# Redesigning a nanobody against a putative nickel-responsive regulator from Halobacteria

The target is a putative nickel-responsive regulator from Halobacteria, and the sequence shown may be only one domain of it. Proteins of this family typically switch genes on or off in response to nickel.

Target sequence: MGVVSISMPDELEERIDTFADEHGYTGRSEVVREAVRNLMGEFEDKRLEDRELMAVVTVLFDYETTTVEEKMMHLRHDHESIVASNFHSHVGDRYCMELFVLEGQLEDISAFVGKVRATKDTLSVDYSVLPVDDINMFT

The binder is a nanobody, a single antibody domain that reaches its target mainly through three loops, CDR1, CDR2 and CDR3. Residues in both chains are numbered sequentially, not by an antibody scheme.

Starting nanobody: EVQLVESGGGLVQTGGSLRLSCTASGSIFRFLIMGWYRQVPGTQYELVAGITRGGKTFYEDSVKGRFTISRDNAKNTLYLQMNSLKPEDTGMYYCAGDNILRNLDSWGQGTQVTVSS

Backbone model:
């Protein structure tokens, strides 16, 4: 394991030490190693955007807000190539939930998520994304 | 950490135009989605316009045809051209960027847009 010395502003050094204490890191070096790996992974992800991904998008809205339901239906139709399935459910007495399972390229999933977020009168929009090509271990 | 700083807000009459700018302290390439959100105090944030890293744009219905989002990657700057402004467009406008692979987002401090009748 190599040892490297890095110069940084005193304020940043203090912030790193505080962060390490607050989040259970053993010290400054562990925080820095994780931060560097995350940053480099971000650039690698941006450069390798052809990966097949799966996403789950959940939209909560009021039962009486028919405009949102119509928009979700149109989004499903317009993005049929990535919508693997969807599920409509009633939650309590007054809410609907639309759940989308997406499978496709990052750019297309991003566009879908953005369009859901740009739909007025939703109560909540949540999503999670993961690479499905790492799951191809089924073969 | 990438910081986002908005500018270009102000007071304008109905039918007027404004151009909002959002300058990032670093590369905006990390954001898979960037957008403009607005909020009237006491209400939820609304995404009014957005753009993917690949350049696909999307708009909330009430602003389609009036607002245009664009970006300049070389300047790490996001723009919102707002035309035919209405009193309903009044609110605090926030620039935001999101990396959906890492559940990380960045928000600016906001710029006020006020449209008088």
């Amino acid at each position: 394991m190599g040892v490297v010395s890095i110069s940084m502003p005193d304020e940043l050094e203090e912030r790193i030490d505080t962060f390490a204490d607050e989040h259970g890191y053993t010290g400054r070096s562990e925080v820095v190693r994780e931060a560097v790996r995350n940053l480099m992974g971000e650039f690698e992800d941006k450069r390798l955007e052809d990966r097949e991904l799966m996403a789950v998008v959940t939209v909560l809205f009021d039962y009486e807000t028919t405009t949102v339901e119509e928009k979700m239906m149109h989004l499903r139709h317009d993005h049929e190539s990535i919508v693997a399935s969807n599920f409509h459910s009633h939650v309590g007495d007054r809410y609907c939930m639309e759940l989308f399972v997406l499978e496709g390229q990052l750019e297309d999933i991003s566009a879908f998520v953005g369009k859901v977020r740009a739909t007025k009168d939703t109560l909540s929009v949540d999503y999670s994304v993961l690479p499905v090509d790492d799951i191809n271990m089924f073969t | 950490e990438v910081q986002l700083v908005e500018s270009g807000g102000g007071l304008v009459q109905t039918g007027g135009s404004l151009r909002l700018s959002c300058t990032a302290s670093g590369s905006i390439f990390r954001f898979l989605i960037m957008g403009w959100y607005r909020q009237v105090p006491g209400t939820q944030y609304e995404l009014v316009a957005g753009i993917t890293r690949g350049g696909k744009t999307f708009y909330e219905d009430s602003v389609k045809g009036r607002f245009t989002i664009s970006r300049d990657n070389a300047k790490n700057t996001l723009y919102l051209q707002m035309n035919s402004l209405k009193p309903e467009d009044t609110g605090m406008y926030y620039c935001a960027g999101d990396n959906i692979l890492r559940n990380l987002d960045s928000w600016g401090q906001g710029t006020q847009v006020t449209v008088s009748s």

The site on the target is built largely from helices. One stretch carries acids, Glu42, Asp45 and Glu49. Another runs from Leu106 through Ser110, Ala111 and Val113 to Gly114, Lys115, Arg117 and Ala118, and Tyr127 and Val129 add a strand edge. It is a greasy strip bordered by charges of both signs.

In the starting model, binder residues Leu32, Ile33, Ile100 and Leu101 cover the greasy strip, while Phe58 lies on target Gly114 and Lys115. Around them, Arg53 pairs with target Glu49, Arg102 with Asp45, Asp98 with Arg117, and Thr52 hydrogen-bonds to Glu107.

Both the structures and the effects on binding are computer predictions, judged from the modelled interface; nothing here was measured. Each step edits the running best, and an edit is carried forward only if it comes out ahead.

## 1. Phe58Ile

Phe58Ile swaps the aromatic ring in CDR2 for a smaller, branched aliphatic chain. Predicted affinity is far lower, and the running best stays as it was. Phe58 lies against target Gly114 and Lys115. With isoleucine the model no longer settles on a reliable placement, so there are no new contacts to compare. A plausible reason is that isoleucine, though greasy, lacks the broad flat face that covers this patch.

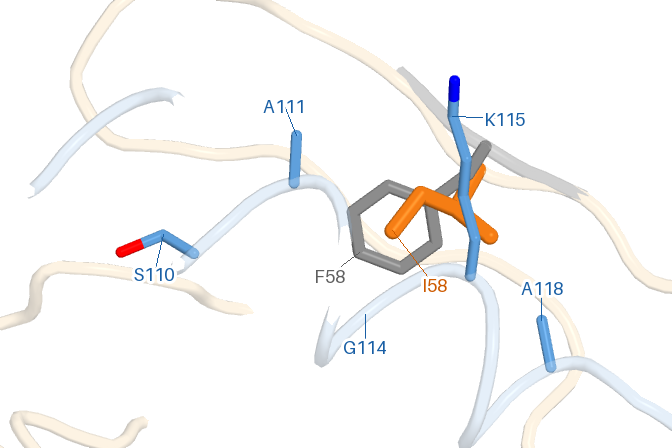
Close-up of Phe58Ile, laid onto the earlier design's pose, with the old side chain in gray, the new one in orange and target residues Ser110, Ala111, Gly114, Lys115 and Ala118 in blue. In every panel, a dashed line is a polar contact in that particular model; the description keeps to bonds found in a majority of the models.

## 2. Leu32Ile/Arg53Val

This step pairs Leu32Ile in CDR1 with Arg53Val in CDR2. The double variant is expected to be a much weaker binder and is not kept. Leu32 packs against target Leu106, and Arg53 forms a salt bridge with target Glu49. Valine cannot make that charge pair, while isoleucine keeps the greasy character of leucine in a different shape. The variant's pose is too uncertain to show which change matters more, so the blame stays with the pair.

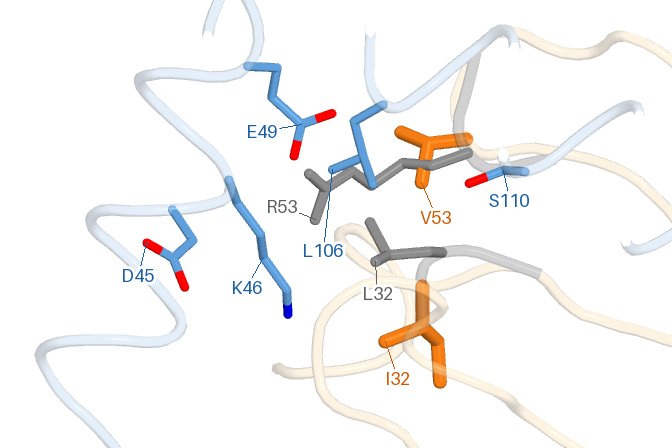
Close-up of Leu32Ile/Arg53Val, laid onto the earlier design's pose, with target residues Asp45, Lys46, Glu49, Leu106 and Ser110.

## 3. Phe29Ser

Phe29Ser replaces a large aromatic residue in CDR1 with a small polar one. The variant comes out behind in the prediction, by a clear but not extreme margin, and is dropped. Phe29 itself only brushes target Lys46, and serine makes no lasting contact. The larger effect is elsewhere: the whole pose shifts, with Ile33 losing Val113 and Leu47 losing Arg117 and Ala118. New contacts from Leu32, Tyr37 and Gln44 do not make up for this. Phe29 may therefore matter more for supporting its loop than for touching the target.

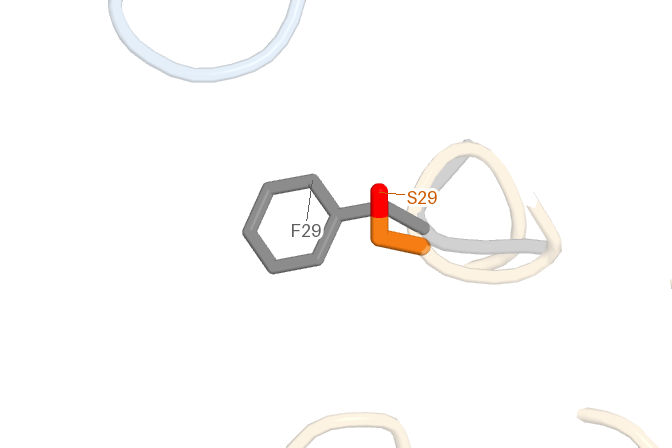
Close-up of Phe29Ser, with the old binder laid onto the new pose; no target residue is close enough to be drawn.

## 4. Arg30Asn/Phe58Val

Here Arg30Asn in CDR1 is combined with Phe58Val in CDR2. Predicted affinity drops steeply, and the running best is unchanged. Arg30 sits at the edge, grazing target Glu42, whereas Phe58 rests on Gly114 and Lys115. Valine is smaller still than isoleucine and likewise has no ring, which may leave that patch poorly covered. Asparagine also gives up a positive charge near an acid. The model offers no dependable pose, and the two effects cannot be separated here.

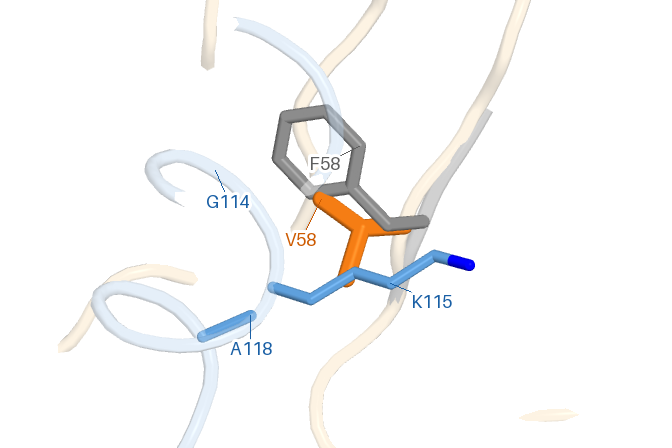
Close-up of the Phe58Val edit, laid onto the earlier design's pose, with target residues Gly114, Lys115 and Ala118.

## 5. Ile33Thr/Phe58Leu

Ile33Thr in CDR1 and Phe58Leu in CDR2 are made together. The pair is expected to be a far weaker binder, so neither edit is carried forward. Ile33 packs on target Ser110 and Val113, and Phe58 on Gly114 and Lys115. Threonine brings a polar hydroxyl to a largely greasy contact, and leucine again removes the aromatic ring. Either could hurt, but the placement is unreliable and the step does not tell them apart.

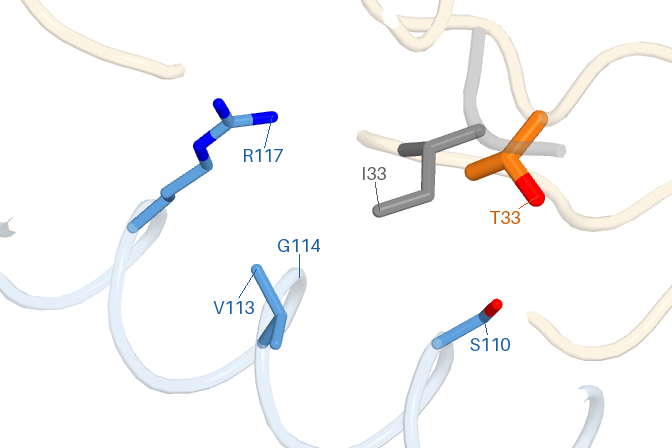
Close-up of the Ile33Thr edit, laid onto the earlier design's pose, with target residues Ser110, Val113, Gly114 and Arg117.

## 6. Phe29Pro/Arg102Asp

Phe29Pro changes CDR1 while Arg102Asp reverses a charge in CDR3. The result falls far behind in the prediction, and the running best stands. Arg102 forms a salt bridge with target Asp45, and its side chain hydrogen-bonds to the backbone of Gly41. Aspartate would place a negative charge beside Asp45 and Glu42, where repulsion is likely. Proline also removes the Phe29 ring, so the loss belongs to the combination, and no trustworthy contacts remain to divide it.

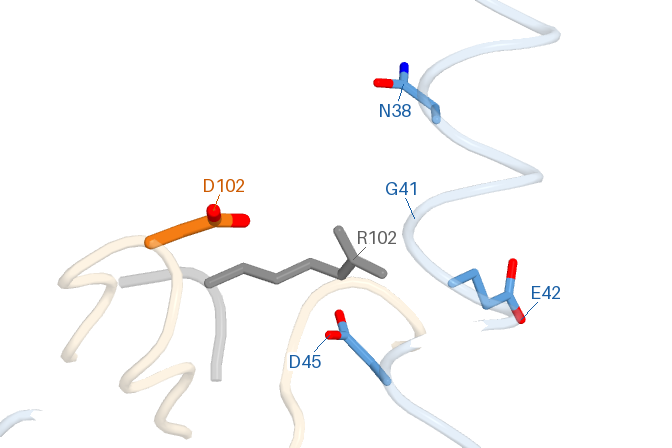
Close-up of the Arg102Asp edit, with target residues Asn38, Gly41, Glu42 and Asp45.

## 7. Ile33Leu/Lys56Thr

Ile33Leu in CDR1 comes with Lys56Thr in CDR2. Predicted affinity is about the same, and the running best is left as it was. Leu33 keeps the packing on target Ser110 and Val113 and adds Gly114. Thr56 gives up the salt bridge between Lys56 and target Asp108 but hydrogen-bonds to Glu107 and packs on Ala111. Losses and gains seem to balance, as might be expected when one compact greasy chain replaces another and one polar contact is traded for a different one.

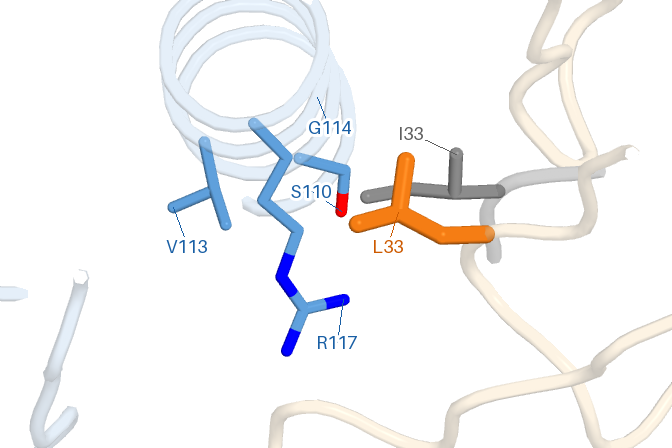
Close-up of the Ile33Leu edit, with target residues Ser110, Val113, Gly114 and Arg117.

## 8. Phe58Thr

Phe58Thr puts a small polar side chain where the CDR2 ring was. It is expected to be a much weaker binder, and the edit is discarded. The phenylalanine covers target Gly114 and Lys115; threonine has neither its size nor its aromatic face. This time the edit stands alone, so the predicted loss is its own. The model does not place the variant with any confidence, which fits a binder that has lost an important support.

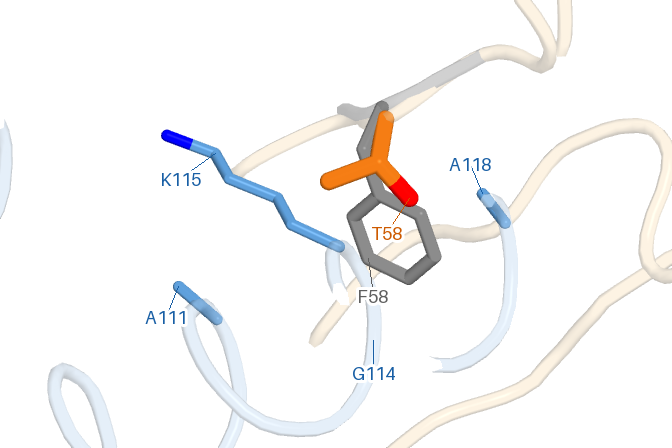
Close-up of Phe58Thr, laid onto the earlier design's pose, with target residues Ala111, Gly114, Lys115 and Ala118.

## 9. Arg53Asp

Arg53Asp reverses the charge at a CDR2 position. Predicted affinity is far lower, and the running best does not change. Arg53 pairs with target Glu49. Aspartate would instead face that acid with a negative charge of its own, and repulsion is the simplest likely reason for the fall. No reliable pose emerges, so the clash is inferred from the charges and not seen in new contacts.

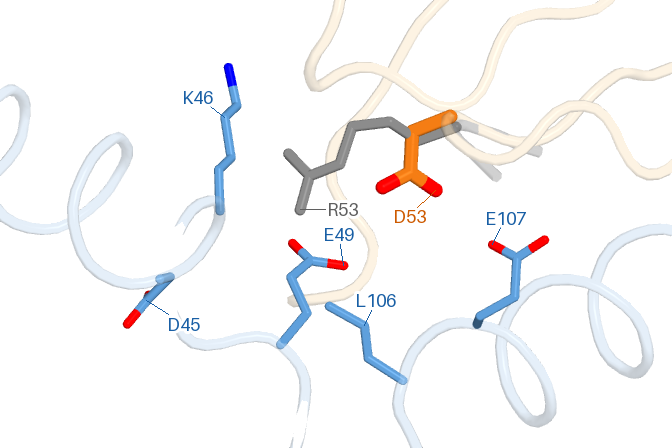
Close-up of Arg53Asp, laid onto the earlier design's pose, with target residues Asp45, Lys46, Glu49, Leu106 and Glu107.

## 10. Thr52Ser

Thr52Ser removes a single methyl group in CDR2 and keeps the hydroxyl. The variant nevertheless lands far behind in the prediction and is not kept. Thr52 hydrogen-bonds to target Glu107 and packs on Ser110 and Ala111. Serine could in principle still hydrogen-bond, so the missing methyl may weaken the packing. That seems a small change for so large a predicted loss, and with no confident placement the contacts do not fully explain it.

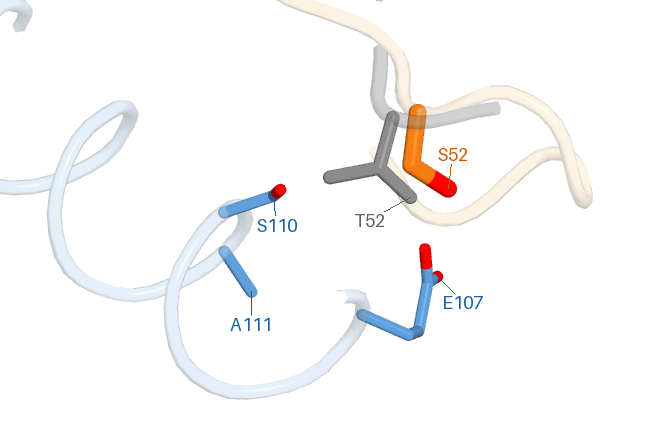
Close-up of Thr52Ser, laid onto the earlier design's pose, with target residues Glu107, Ser110 and Ala111.

## 11. Leu32His

Leu32His exchanges an aliphatic side chain in CDR1 for a polar aromatic ring. It comes out ahead in the prediction and becomes the new running best. His32 still packs on target Leu106, as Leu32 did, and nearby Arg53 now also packs on Glu49. Histidine may suit this spot because its ring can cover a greasy residue while tolerating the charged surroundings. The contact changes are modest, so they account for the gain only in part.

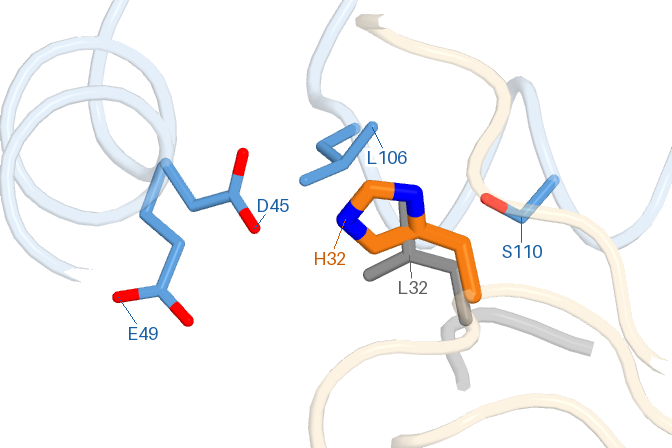
Close-up of Leu32His, with target residues Asp45, Glu49, Leu106 and Ser110.

## 12. Phe58Ile

Phe58Ile returns, now in the background that carries His32. Once more the variant is expected to be a far weaker binder, and the running best is retained. Phe58 makes the same contacts as before, with target Gly114 and Lys115, and isoleucine again leaves the model without a dependable pose. The improved CDR1 does not rescue the edit, which suggests that the need for an aromatic ring here does not depend on residue 32.

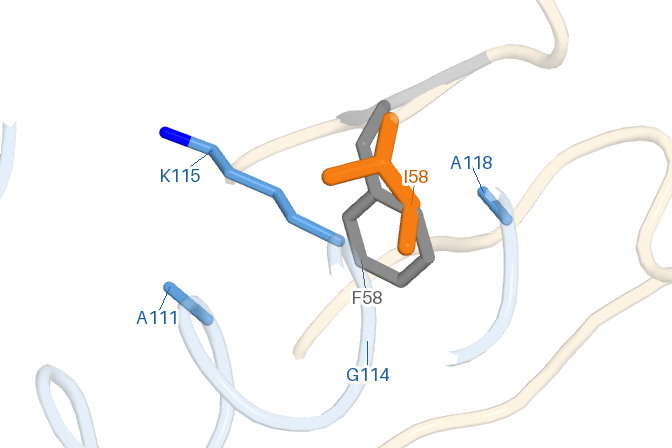
Close-up of Phe58Ile in the His32 background, laid onto the earlier design's pose, with target residues Ala111, Gly114, Lys115 and Ala118.

## 13. Ile33Met

Ile33Met trades a compact branched chain in CDR1 for a longer, flexible one. Predicted affinity is much lower, and the edit is not carried forward. Met33 still packs on target Ser110 but loses Val113, and the pose shifts. Asp98 also loses its hydrogen bond to Tyr127. Phe58 gains Ala111, and Arg102 gains a salt bridge with Asp45 and a bond to the Gly41 backbone, yet these do not compensate. Methionine's length and flexibility probably fit the pocket less well.

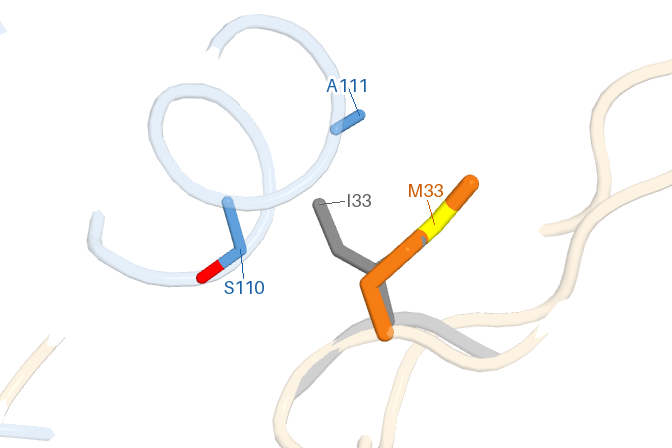
Close-up of Ile33Met, with the old binder laid onto the new pose and target residues Ser110 and Ala111.

## 14. Asp98Glu/Asn103His

Two CDR3 edits arrive together, Asp98Glu and Asn103His. The pair is expected to be a stronger binder and becomes the new running best. Glu98 keeps the salt bridge with target Arg117 and the hydrogen bond to Tyr127, and adds packing on Tyr127. His103 replaces an asparagine that only grazed Tyr127; it packs on that residue, and its side chain hydrogen-bonds to the backbone there. Arg30 loses a salt bridge with Glu42. Fuller cover of Tyr127 is the likely benefit, but the credit is shared.

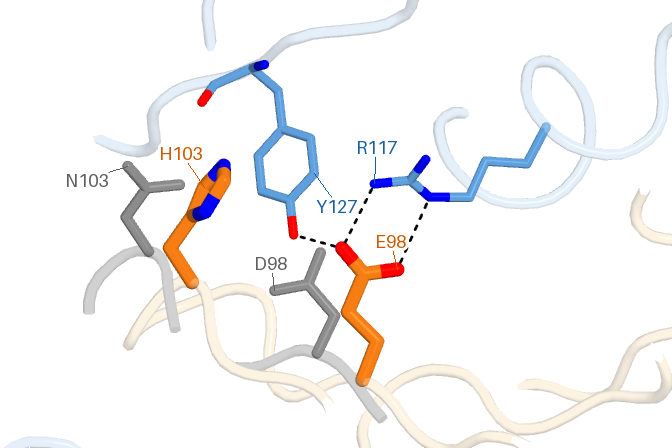
Close-up of Asp98Glu/Asn103His, with target residues Arg117 and Tyr127.

## 15. Arg102His

Arg102His shortens a basic side chain in CDR3. Predicted affinity is essentially unchanged, so the running best stays in place. In this background Arg102 packs on target Gly41 and Asp45, while His102 only grazes Glu44 and Asp45. The contact shrinks without a predicted penalty, perhaps because histidine, unlike an acid, brings no negative charge to this acidic edge.

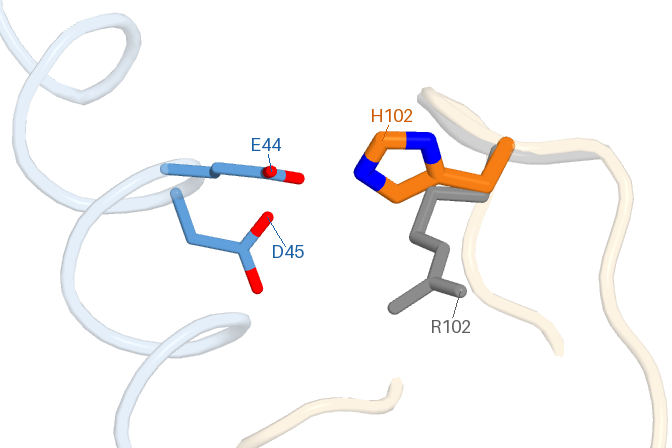
Close-up of Arg102His, with the old binder laid onto the new pose and target residues Glu44 and Asp45.

## 16. Arg53Gly/Lys56Thr

Arg53Gly and Lys56Thr both remove positive charges from CDR2. The variant comes out level with the running best in the prediction, and the running best is kept. Gly53 loses the salt bridge with target Glu49 and only skims Glu107, while Thr56 hydrogen-bonds to Glu107. That new bond may offset part of the loss. The salt bridge therefore looks dispensable in this combination, although Arg53Gly alone remains untested.

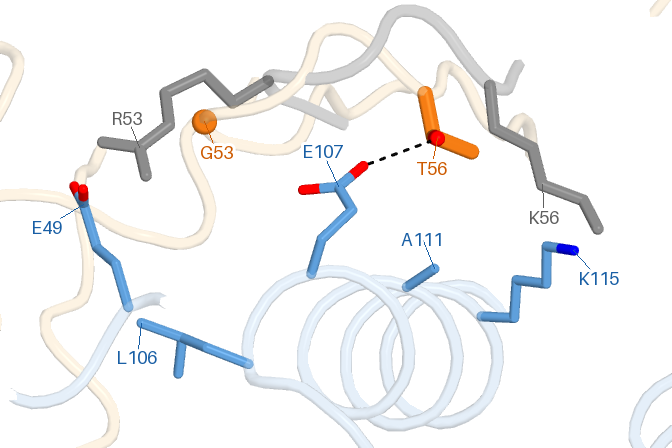
Close-up of Arg53Gly/Lys56Thr, with target residues Glu49, Leu106, Glu107, Ala111 and Lys115.

## The overall best

The best design is the one reached with Asp98Glu/Asn103His, which also carries Leu32His. It differs from the start at those three positions only, and its predicted affinity is far higher.

Final nanobody: EVQLVESGGGLVQTGGSLRLSCTASGSIFRFHIMGWYRQVPGTQYELVAGITRGGKTFYEDSVKGRFTISRDNAKNTLYLQMNSLKPEDTGMYYCAGENILRHLDSWGQGTQVTVSS

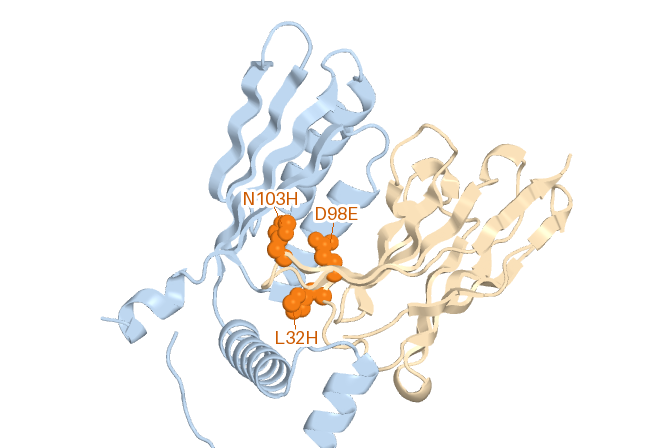
The whole final complex, with the target in pale blue, the binder in pale orange and the side chains that differ from the start as orange spheres.

## What this target wants from a binder

The predictions favor a greasy, well-fitted center with matched charges around it. Binder position 58 is the clearest case: it wants phenylalanine over target Gly114 and Lys115. Isoleucine and threonine fail there alone, and valine and leucine fail in company. Position 33 wants a compact greasy chain against Ser110 and Val113. Isoleucine serves, leucine is tolerated alongside Lys56Thr, and methionine is best avoided. Position 52 favors threonine, even over serine, for reasons that remain partly unclear.

At position 32, histidine over Leu106 is favored above leucine. In CDR3, glutamate at 98, facing Arg117 and Tyr127, and histidine at 103, against Tyr127, are favored as a pair; their separate shares are unknown. Phe29 is worth keeping although it hardly meets the target.

Near the target's acids, the main thing to avoid is another negative charge. Aspartate at 53 is strongly disfavored, and aspartate at 102 fails together with Phe29Pro. A positive charge is not strictly required, since histidine at 102 holds level, as does glycine at 53 alongside Lys56Thr. Arg53Val failed only together with Leu32Ile, so its own effect is open.